The target is a pterin-binding domain-containing protein from bacteria.

Target sequence: MILSGLEVLNIKEDSTFVNVGERTNVTGSKKFLRLIEQKKYSEALEVARDQVEGGAQILDVNMDEGIIDGVEAMTTFLNLIASEPDISRIPIMIDSSKWEIIEAGLKNSSRKMRC

Starting minibinder: PPPIIVRNPNGTITVYEPESVEDAYAQFEEAVATIRSSKASEAEKERQIETFREVYEEFIEDLLQ

Here is the predicted structure of the unmutated complex.
């Protein structure tokens, strides 16, 4: 296990397969990128909901595209997820190559919605 | 509560899932130690530490409910 300035827990390879919803990643989905670029967050949330309903156990959220404001997008999208219990019941993976976007995700995690 | 998961810039995955208040403090102290030994500037280290403090304080609040 390689640490990069953050504390890590290593998930063992022999555990149950983890289904990650990867369609909420702007680098891997041009459709999702277009929704975020156009600020169509209601439709972007439906992409996340479809993944949860389809069996995703973790949502990959990546806003790393130069044509969008990644900090604003991460902040806005995670806040909207937090307001949707059907989506926020599973973990969000904050996925970025840029620390400022990771920081935005950490500060706006759905964890503030705990019951 | 759900864990916080981060895919770091170097591609590694960090999972934050403390199970007790003591565990949260221990994980925070380990994160601080890792940050302090990193190659980041002192200003960036302080920003990273403060971000982690806020994250673990939220975990602690959740655990105390």
């Amino acid at each position: 296990m390689i640490l990069s300035g953050l504390e890590v827990l290593n998930i063992k390879e022999d555990s149950t397969f983890v289904n990650v919803g990867e369609r909420t990643n702007v680098t891997g989905s041009k459709k999702f990128l277009r929704l975020i670029e156009q600020k169509k967050y209601s439709e972007a949330l439906e992409v996340a909901r479809d993944q949860v309903e389809g069996g995703a156990q973790i949502l990959d959220v990546n806003m790393d595209e130069g044509i969008i404001d990644g900090v604003e997008a991460m902040t806005t999208f995670l806040n909207l997820i937090a307001s949707e219990p059907d989506i926020s019941r599973i973990p969000i993976m904050i996925d970025s190559s840029k620390w400022e976007i990771i920081e935005a995700g950490l500060k706006n995690s759905s964890r503030k919605m705990r019951c | 509560p759900p864990p916080i998961i981060v895919r770091n810039p170097n591609g590694t995955i960090t999972v934050y899932e403390p199970e007790s208040v003591e565990d949260a403090y221990a994980q925070f102290e380990e994160a601080v130690a890792t940050i302090r030994s990193s190659k980041a500037s002192e200003a960036e280290k302080e920003r990273q530490i403060e971000t982690f403090r806020e994250v673990y304080e939220e975990f602690i609040e959740d655990l105390l409910q």

Every structure here, and the effect of every mutation, is computed rather than measured.

Problem. Evaluate the binder mutations N to R at position 8 and V to E at position 55: better, worse, or equivalent?

Solution. Predicted worse. The sites lie in the first strand and second helix. Neither this variant nor the start docks reliably, so contacts cannot say why. The start remains the incumbent.

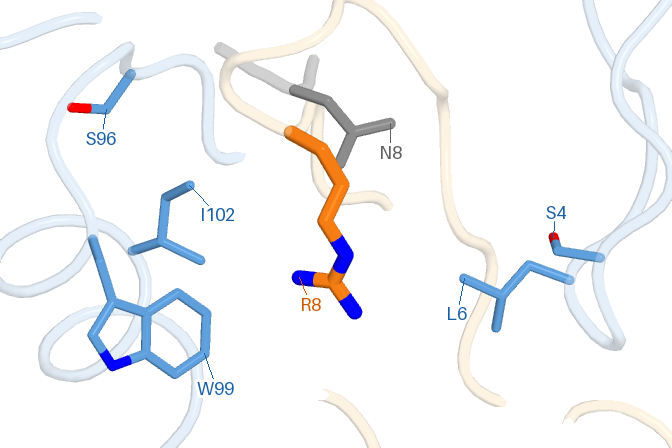
N to R at position 8, with the old side chain gray, the new one orange, and target residues including S96, W99 and I102 blue. Each close-up shows one of several predicted models, with close polar atoms joined by dashes; some don't hold up in repeat predictions, and the text doesn't count them.

Problem. What is the expected outcome of Y to W at position 16?

Solution. Probably unchanged binding. A larger aromatic ring in this loop leaves the binder's placement uncertain, and the incumbent stays.

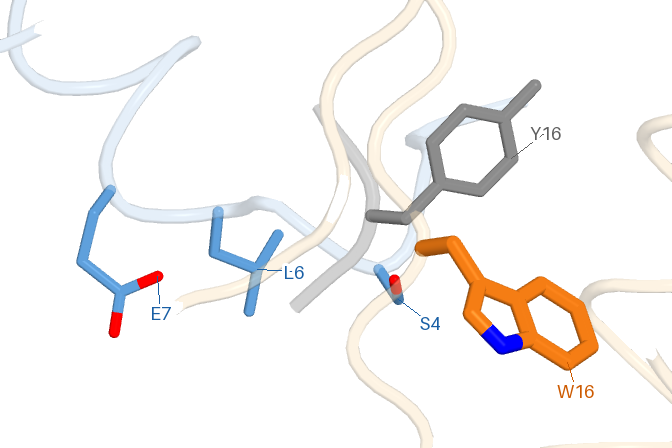
Y to W at position 16, with target S4, L6 and E7.

Problem. Does T to K at position 51 make a poorer binder than the incumbent?

Solution. Yes, by prediction. A long, positive side chain replaces a small polar one in the second helix, but there is no trustworthy pose to interpret.

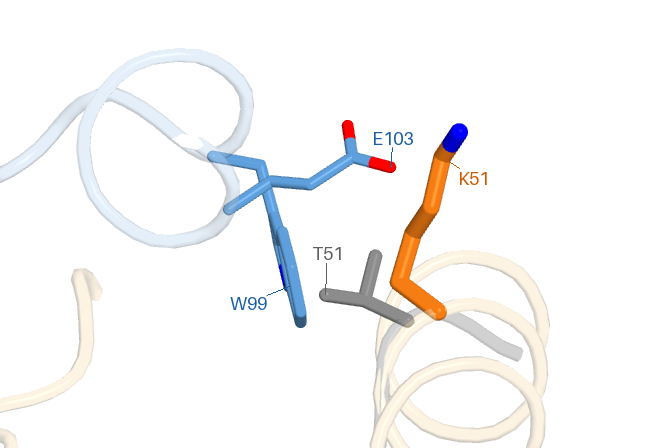
T to K at position 51, the old binder overlaid on the new pose, with target W99 and E103.

Problem. What's the verdict on V to W at position 6?

Solution. Indifferent: no real change is predicted. Extra hydrophobic bulk on the first strand does not settle the docking.

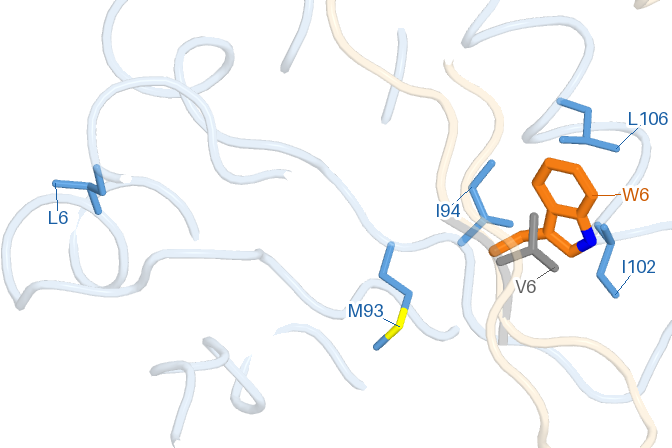
V to W at position 6, with target I94, I102 and L106.

Problem. Evaluate P to D at position 9: better, worse, or equivalent?

Solution. Equivalent, as modelled. The loop trades a rigid residue for an acidic one, and the binder still has no definite site.

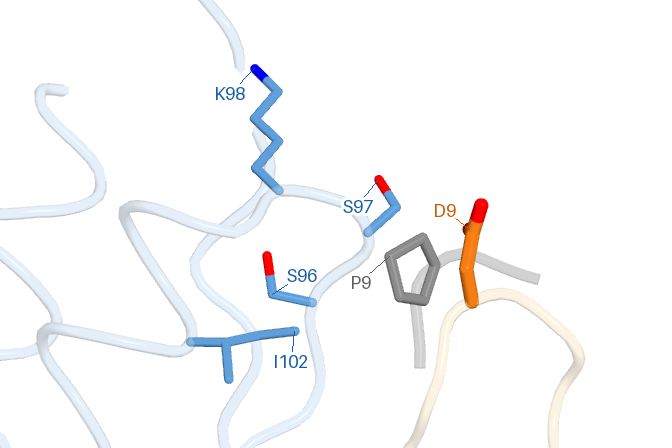
P to D at position 9, with target S96, S97 and K98.

Problem. What do we expect from P to M at position 3 with F to L at position 59?

Solution. Probably unchanged binding. A more flexible residue in the opening loop and a smaller one in the second helix leave the pose unresolved.

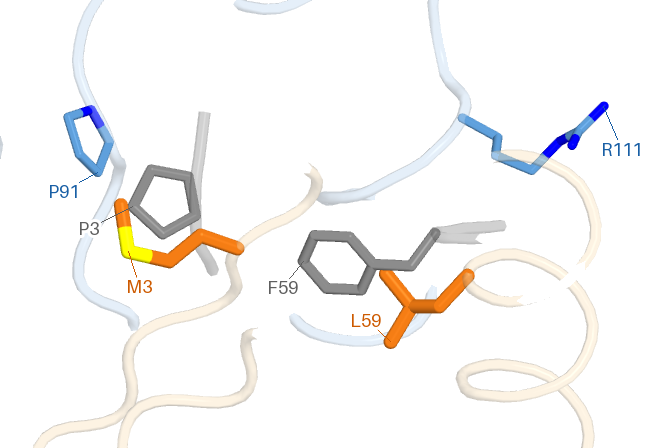
P to M at position 3 and F to L at position 59, with target P91 and R111.

Problem. Is the variant with R to Q at position 7 and E to F at position 44 a poorer binder?

Solution. Yes, it is predicted poorer. The first strand and second helix each lose a charge, but without reliable docking the cause stays open.

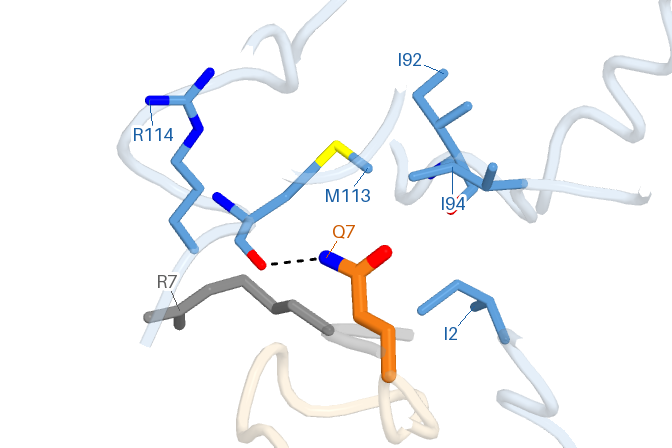
R to Q at position 7, the old binder overlaid on the new pose, with target I92, I94 and M113.

Problem. What's the verdict on T to V at position 12 with E to D at position 58?

Solution. Favorable: stronger predicted binding. A well-defined pose appears, with V12 in the second strand against target V8, and D58 in the second helix against target R111. Replacing a hydroxyl with a methyl plausibly suits a nonpolar neighbor, as an acid suits arginine, though neither mutation is tested alone. This variant becomes the incumbent.

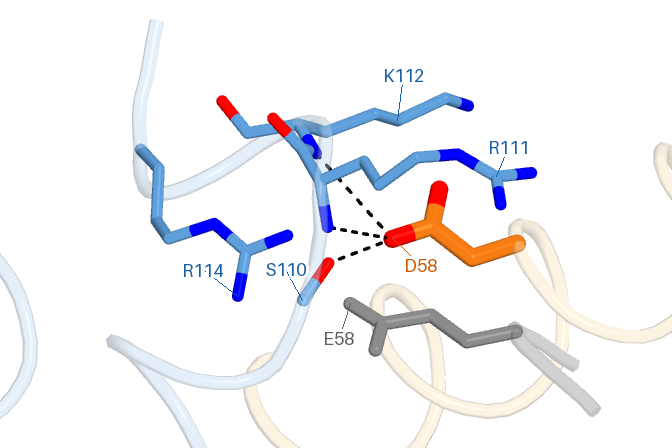
E to D at position 58, with target R111 and R114.

Problem. Evaluate I to Y at position 4 with Y to V at position 56: better, worse, or equivalent?

Solution. Predicted worse. In the incumbent, strand residue I4 rests on target S109 and helix residue Y56 grazes target L6. The variant no longer docks convincingly. Tyrosine may crowd the strand, but either mutation could be responsible.

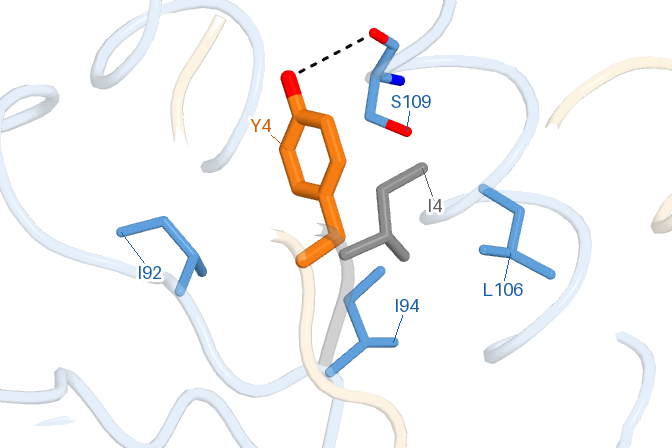
I to Y at position 4, with target I94, L106 and S109.

Problem. What is the expected outcome of Y to R at position 56?

Solution. Probably unchanged binding. The light touch on target L6 disappears, the pose shifts, and binder R7 loses its salt bridge to target D95. Neither contact seems essential. The incumbent stays.

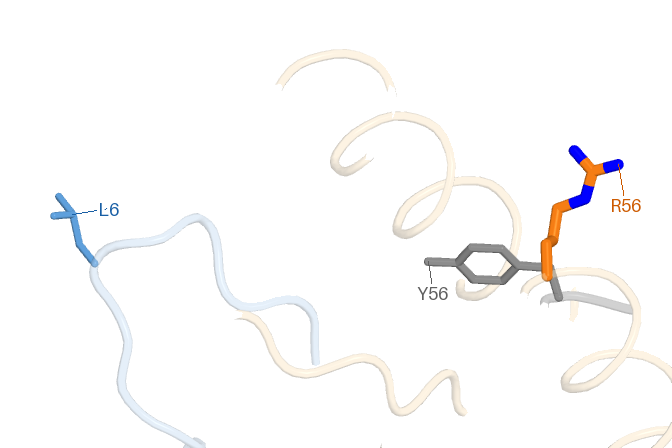
Y to R at position 56, with target L6.

Problem. Do V to T at position 12 and Y to E at position 16 make a poorer binder?

Solution. Yes, as modelled. Binder V12 and Y16 lie against target V8 and L6 respectively, and after the mutations the pose becomes uncertain. Both add polarity facing nonpolar residues, a likely cost that we cannot divide between them.

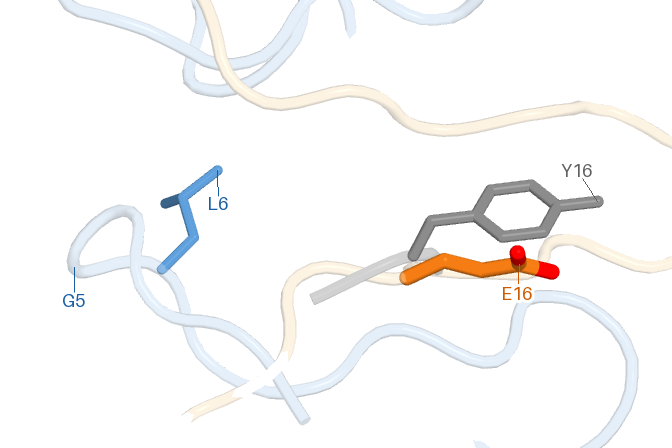
Y to E at position 16, with target G5 and L6.

Problem. What's the verdict on P to K at position 9 with E to A at position 29?

Solution. Favorable: binding is predicted to strengthen. Lysine meets target S97 just as proline does, and position 29, in the first helix, has no lasting target contact either way. The contacts do not explain the gain. Both mutations join the incumbent.

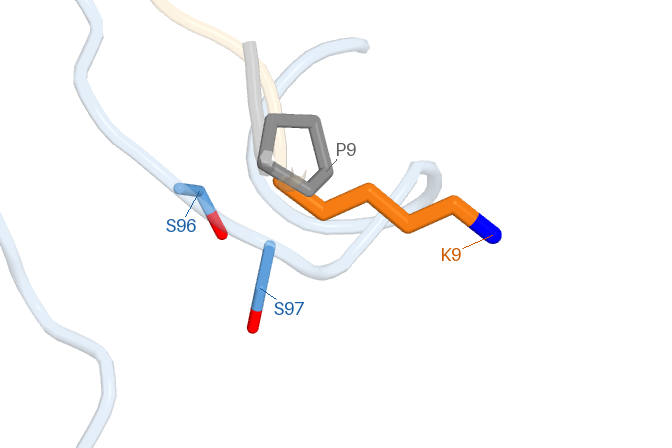
P to K at position 9, with target S96 and S97.

Problem. Evaluate I to V at position 4 with F to D at position 52: better, worse, or equivalent?

Solution. Worse, by prediction. The shorter V4 keeps target S109 but loses S110. In the second helix, F52 covers target W99 and L106, whereas D52 only brushes L106. A charge probably suits this hydrophobic patch poorly, although the mutations are not separated and other contacts rearrange too.

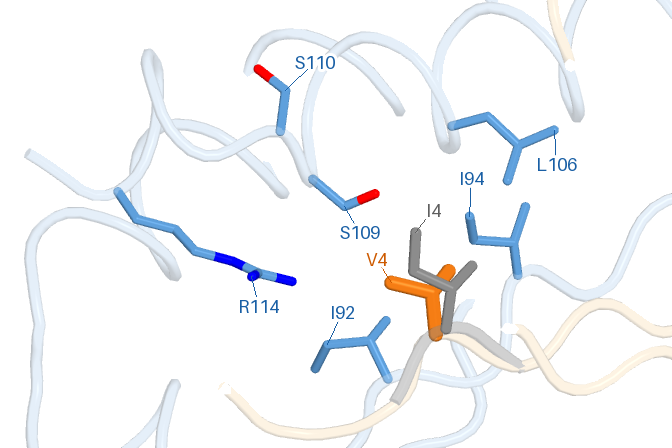
I to V at position 4, with target S109 and S110.

Problem. What do we expect from K to A at position 9 with F to L at position 52?

Solution. Probably diminished binding. A9 still meets target S97, while L52 keeps target W99 but loses L106, as does binder T51. Leucine may be too small to span the patch, but losing the lysine could also matter.

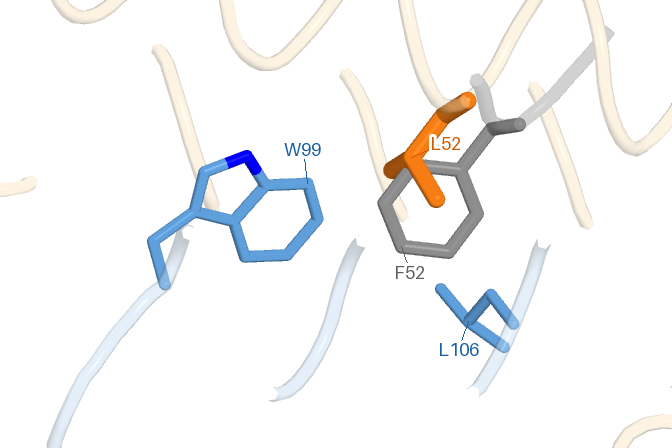
F to L at position 52, with target W99 and L106.

Problem. Is the variant with E to H at position 17 and V to Q at position 55 a poorer binder?

Solution. Yes, predicted far poorer. In the incumbent, loop residue E17 has no stable target partner and V55 just skims target L106 and S110, yet the variant loses its defined pose. Perhaps the longer, polar glutamine fits badly against the target helix, but such slight contacts hardly explain so large a drop.

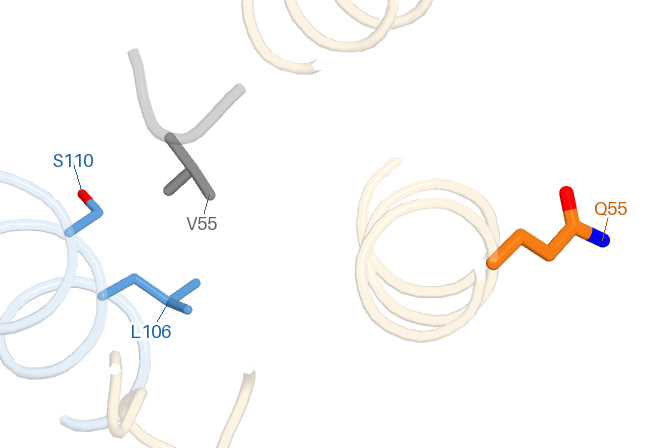
V to Q at position 55, the variant overlaid on the earlier pose, with target L106 and S110.

Problem. What's the verdict on E to P at position 42?

Solution. Indifferent: no real predicted change. Neither residue engages the target from this spot in the second helix. Binder I13 gains a backbone hydrogen bond to target L9 without evident benefit, and the incumbent stays.

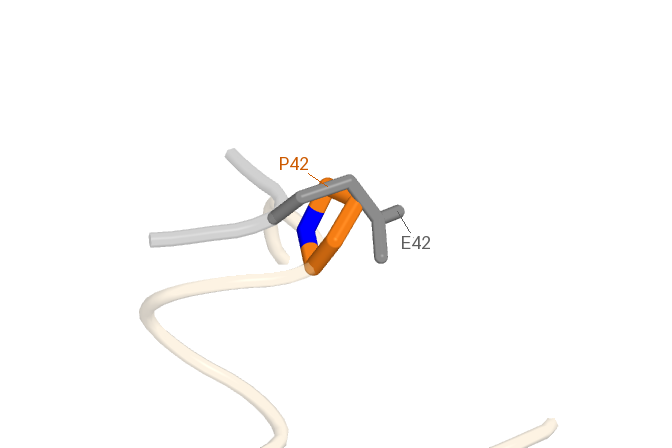
E to P at position 42, with no target residue near enough to draw.

Problem. Evaluate K to T at position 9: better, worse, or equivalent?

Solution. Predicted worse. Both residues touch target S97, so the contacts offer no explanation. Lysine's charge may help, or the branched threonine may suit this loop less well.

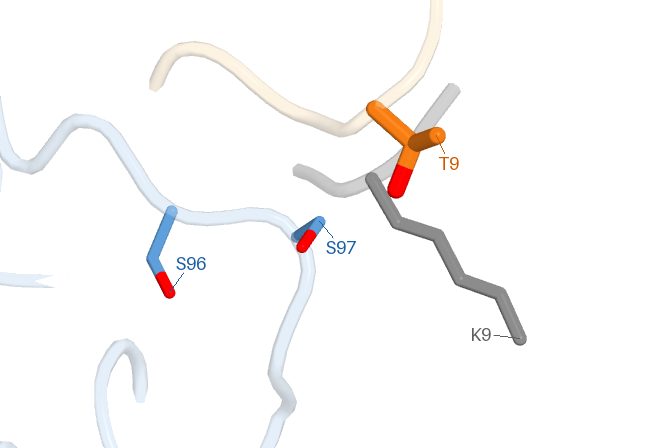
K to T at position 9, with target S96 and S97.

Problem. What is the expected outcome of N to A at position 8?

Solution. Probably greatly improved binding. N8 only grazes target S96 and I102, whereas A8 sits against target W99. The pose shifts, and binder P1, P2 and I4 gain target M113, R89 and I94 respectively. Some contacts go, including the salt bridge from binder R7 to target D60. A small nonpolar side chain plausibly lets the strand settle beside the tryptophan ring. This variant becomes the incumbent.

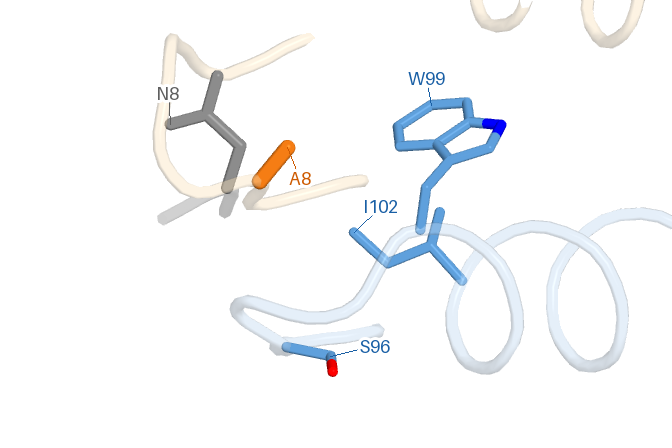
N to A at position 8, with target S96, W99 and I102.

Problem. Does I to W at position 5 make a poorer binder than the incumbent?

Solution. Yes, far poorer as modelled. W5 keeps the backbone hydrogen bonds to target I92 and I94 and the packing against I58 and M93, but trades target L6 for I11. Binder V6 also loses target W99. The bulky ring may disturb the strand's fit even while its pairing survives.

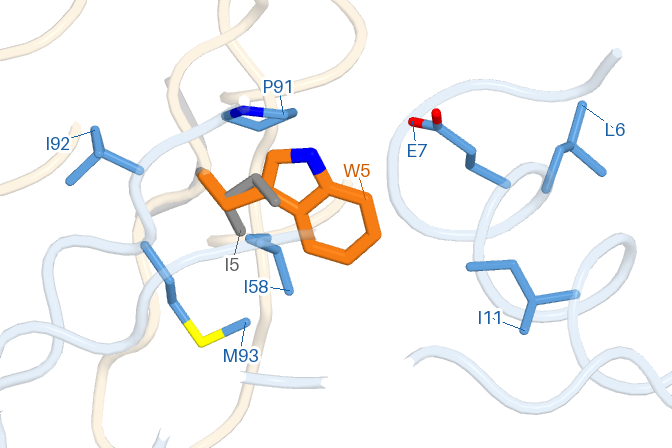
I to W at position 5, with target L6, I11, I58 and M93.

The best design, predicted to bind far better than the start, carries N to A at position 8, P to K at position 9, T to V at position 12, E to A at position 29 and E to D at position 58.

Final sequence: PPPIIVRAKNGVITVYEPESVEDAYAQFAEAVATIRSSKASEAEKERQIETFREVYEDFIEDLLQ

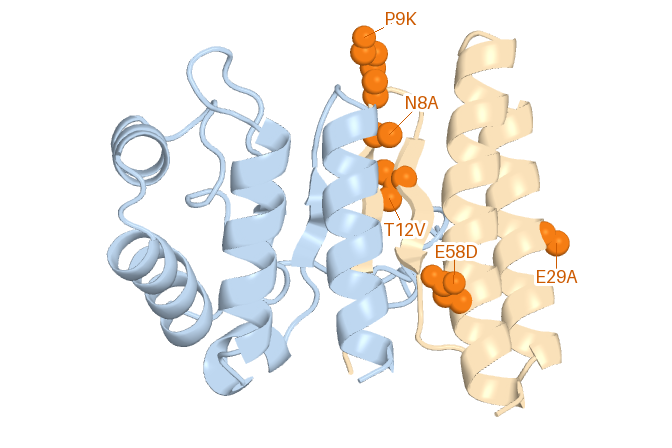
The final complex, with the target pale blue, the binder pale orange and the mutated side chains as orange spheres.

So what does this target want? The predictions favor a binder strand whose backbone pairs, through positions 5 and 7, with target I92, I94 and S96. Its side chains are mostly nonpolar and modest in size: isoleucine at 4 and 5, valine at 6 and, most clearly, alanine at 8 against target W99. In the following loop, lysine is preferred to threonine at 9.

They also favor a helix alongside, with binder F52 spanning target W99 and L106, V55 against L106, and F59 against target M113. Polar contacts complete the modelled interface: binder T51 hydrogen-bonds to target W99 and E103, while binder R47, E54 and D62, all untested by mutation, form salt bridges with target E103, K107 and R114 respectively.

Above all, the predictions discourage tryptophan at binder position 5. With less certainty, since the evidence comes from paired mutations or unreliable poses, they discourage lysine at 51, a smaller or charged residue at 52, and polar residues at 55.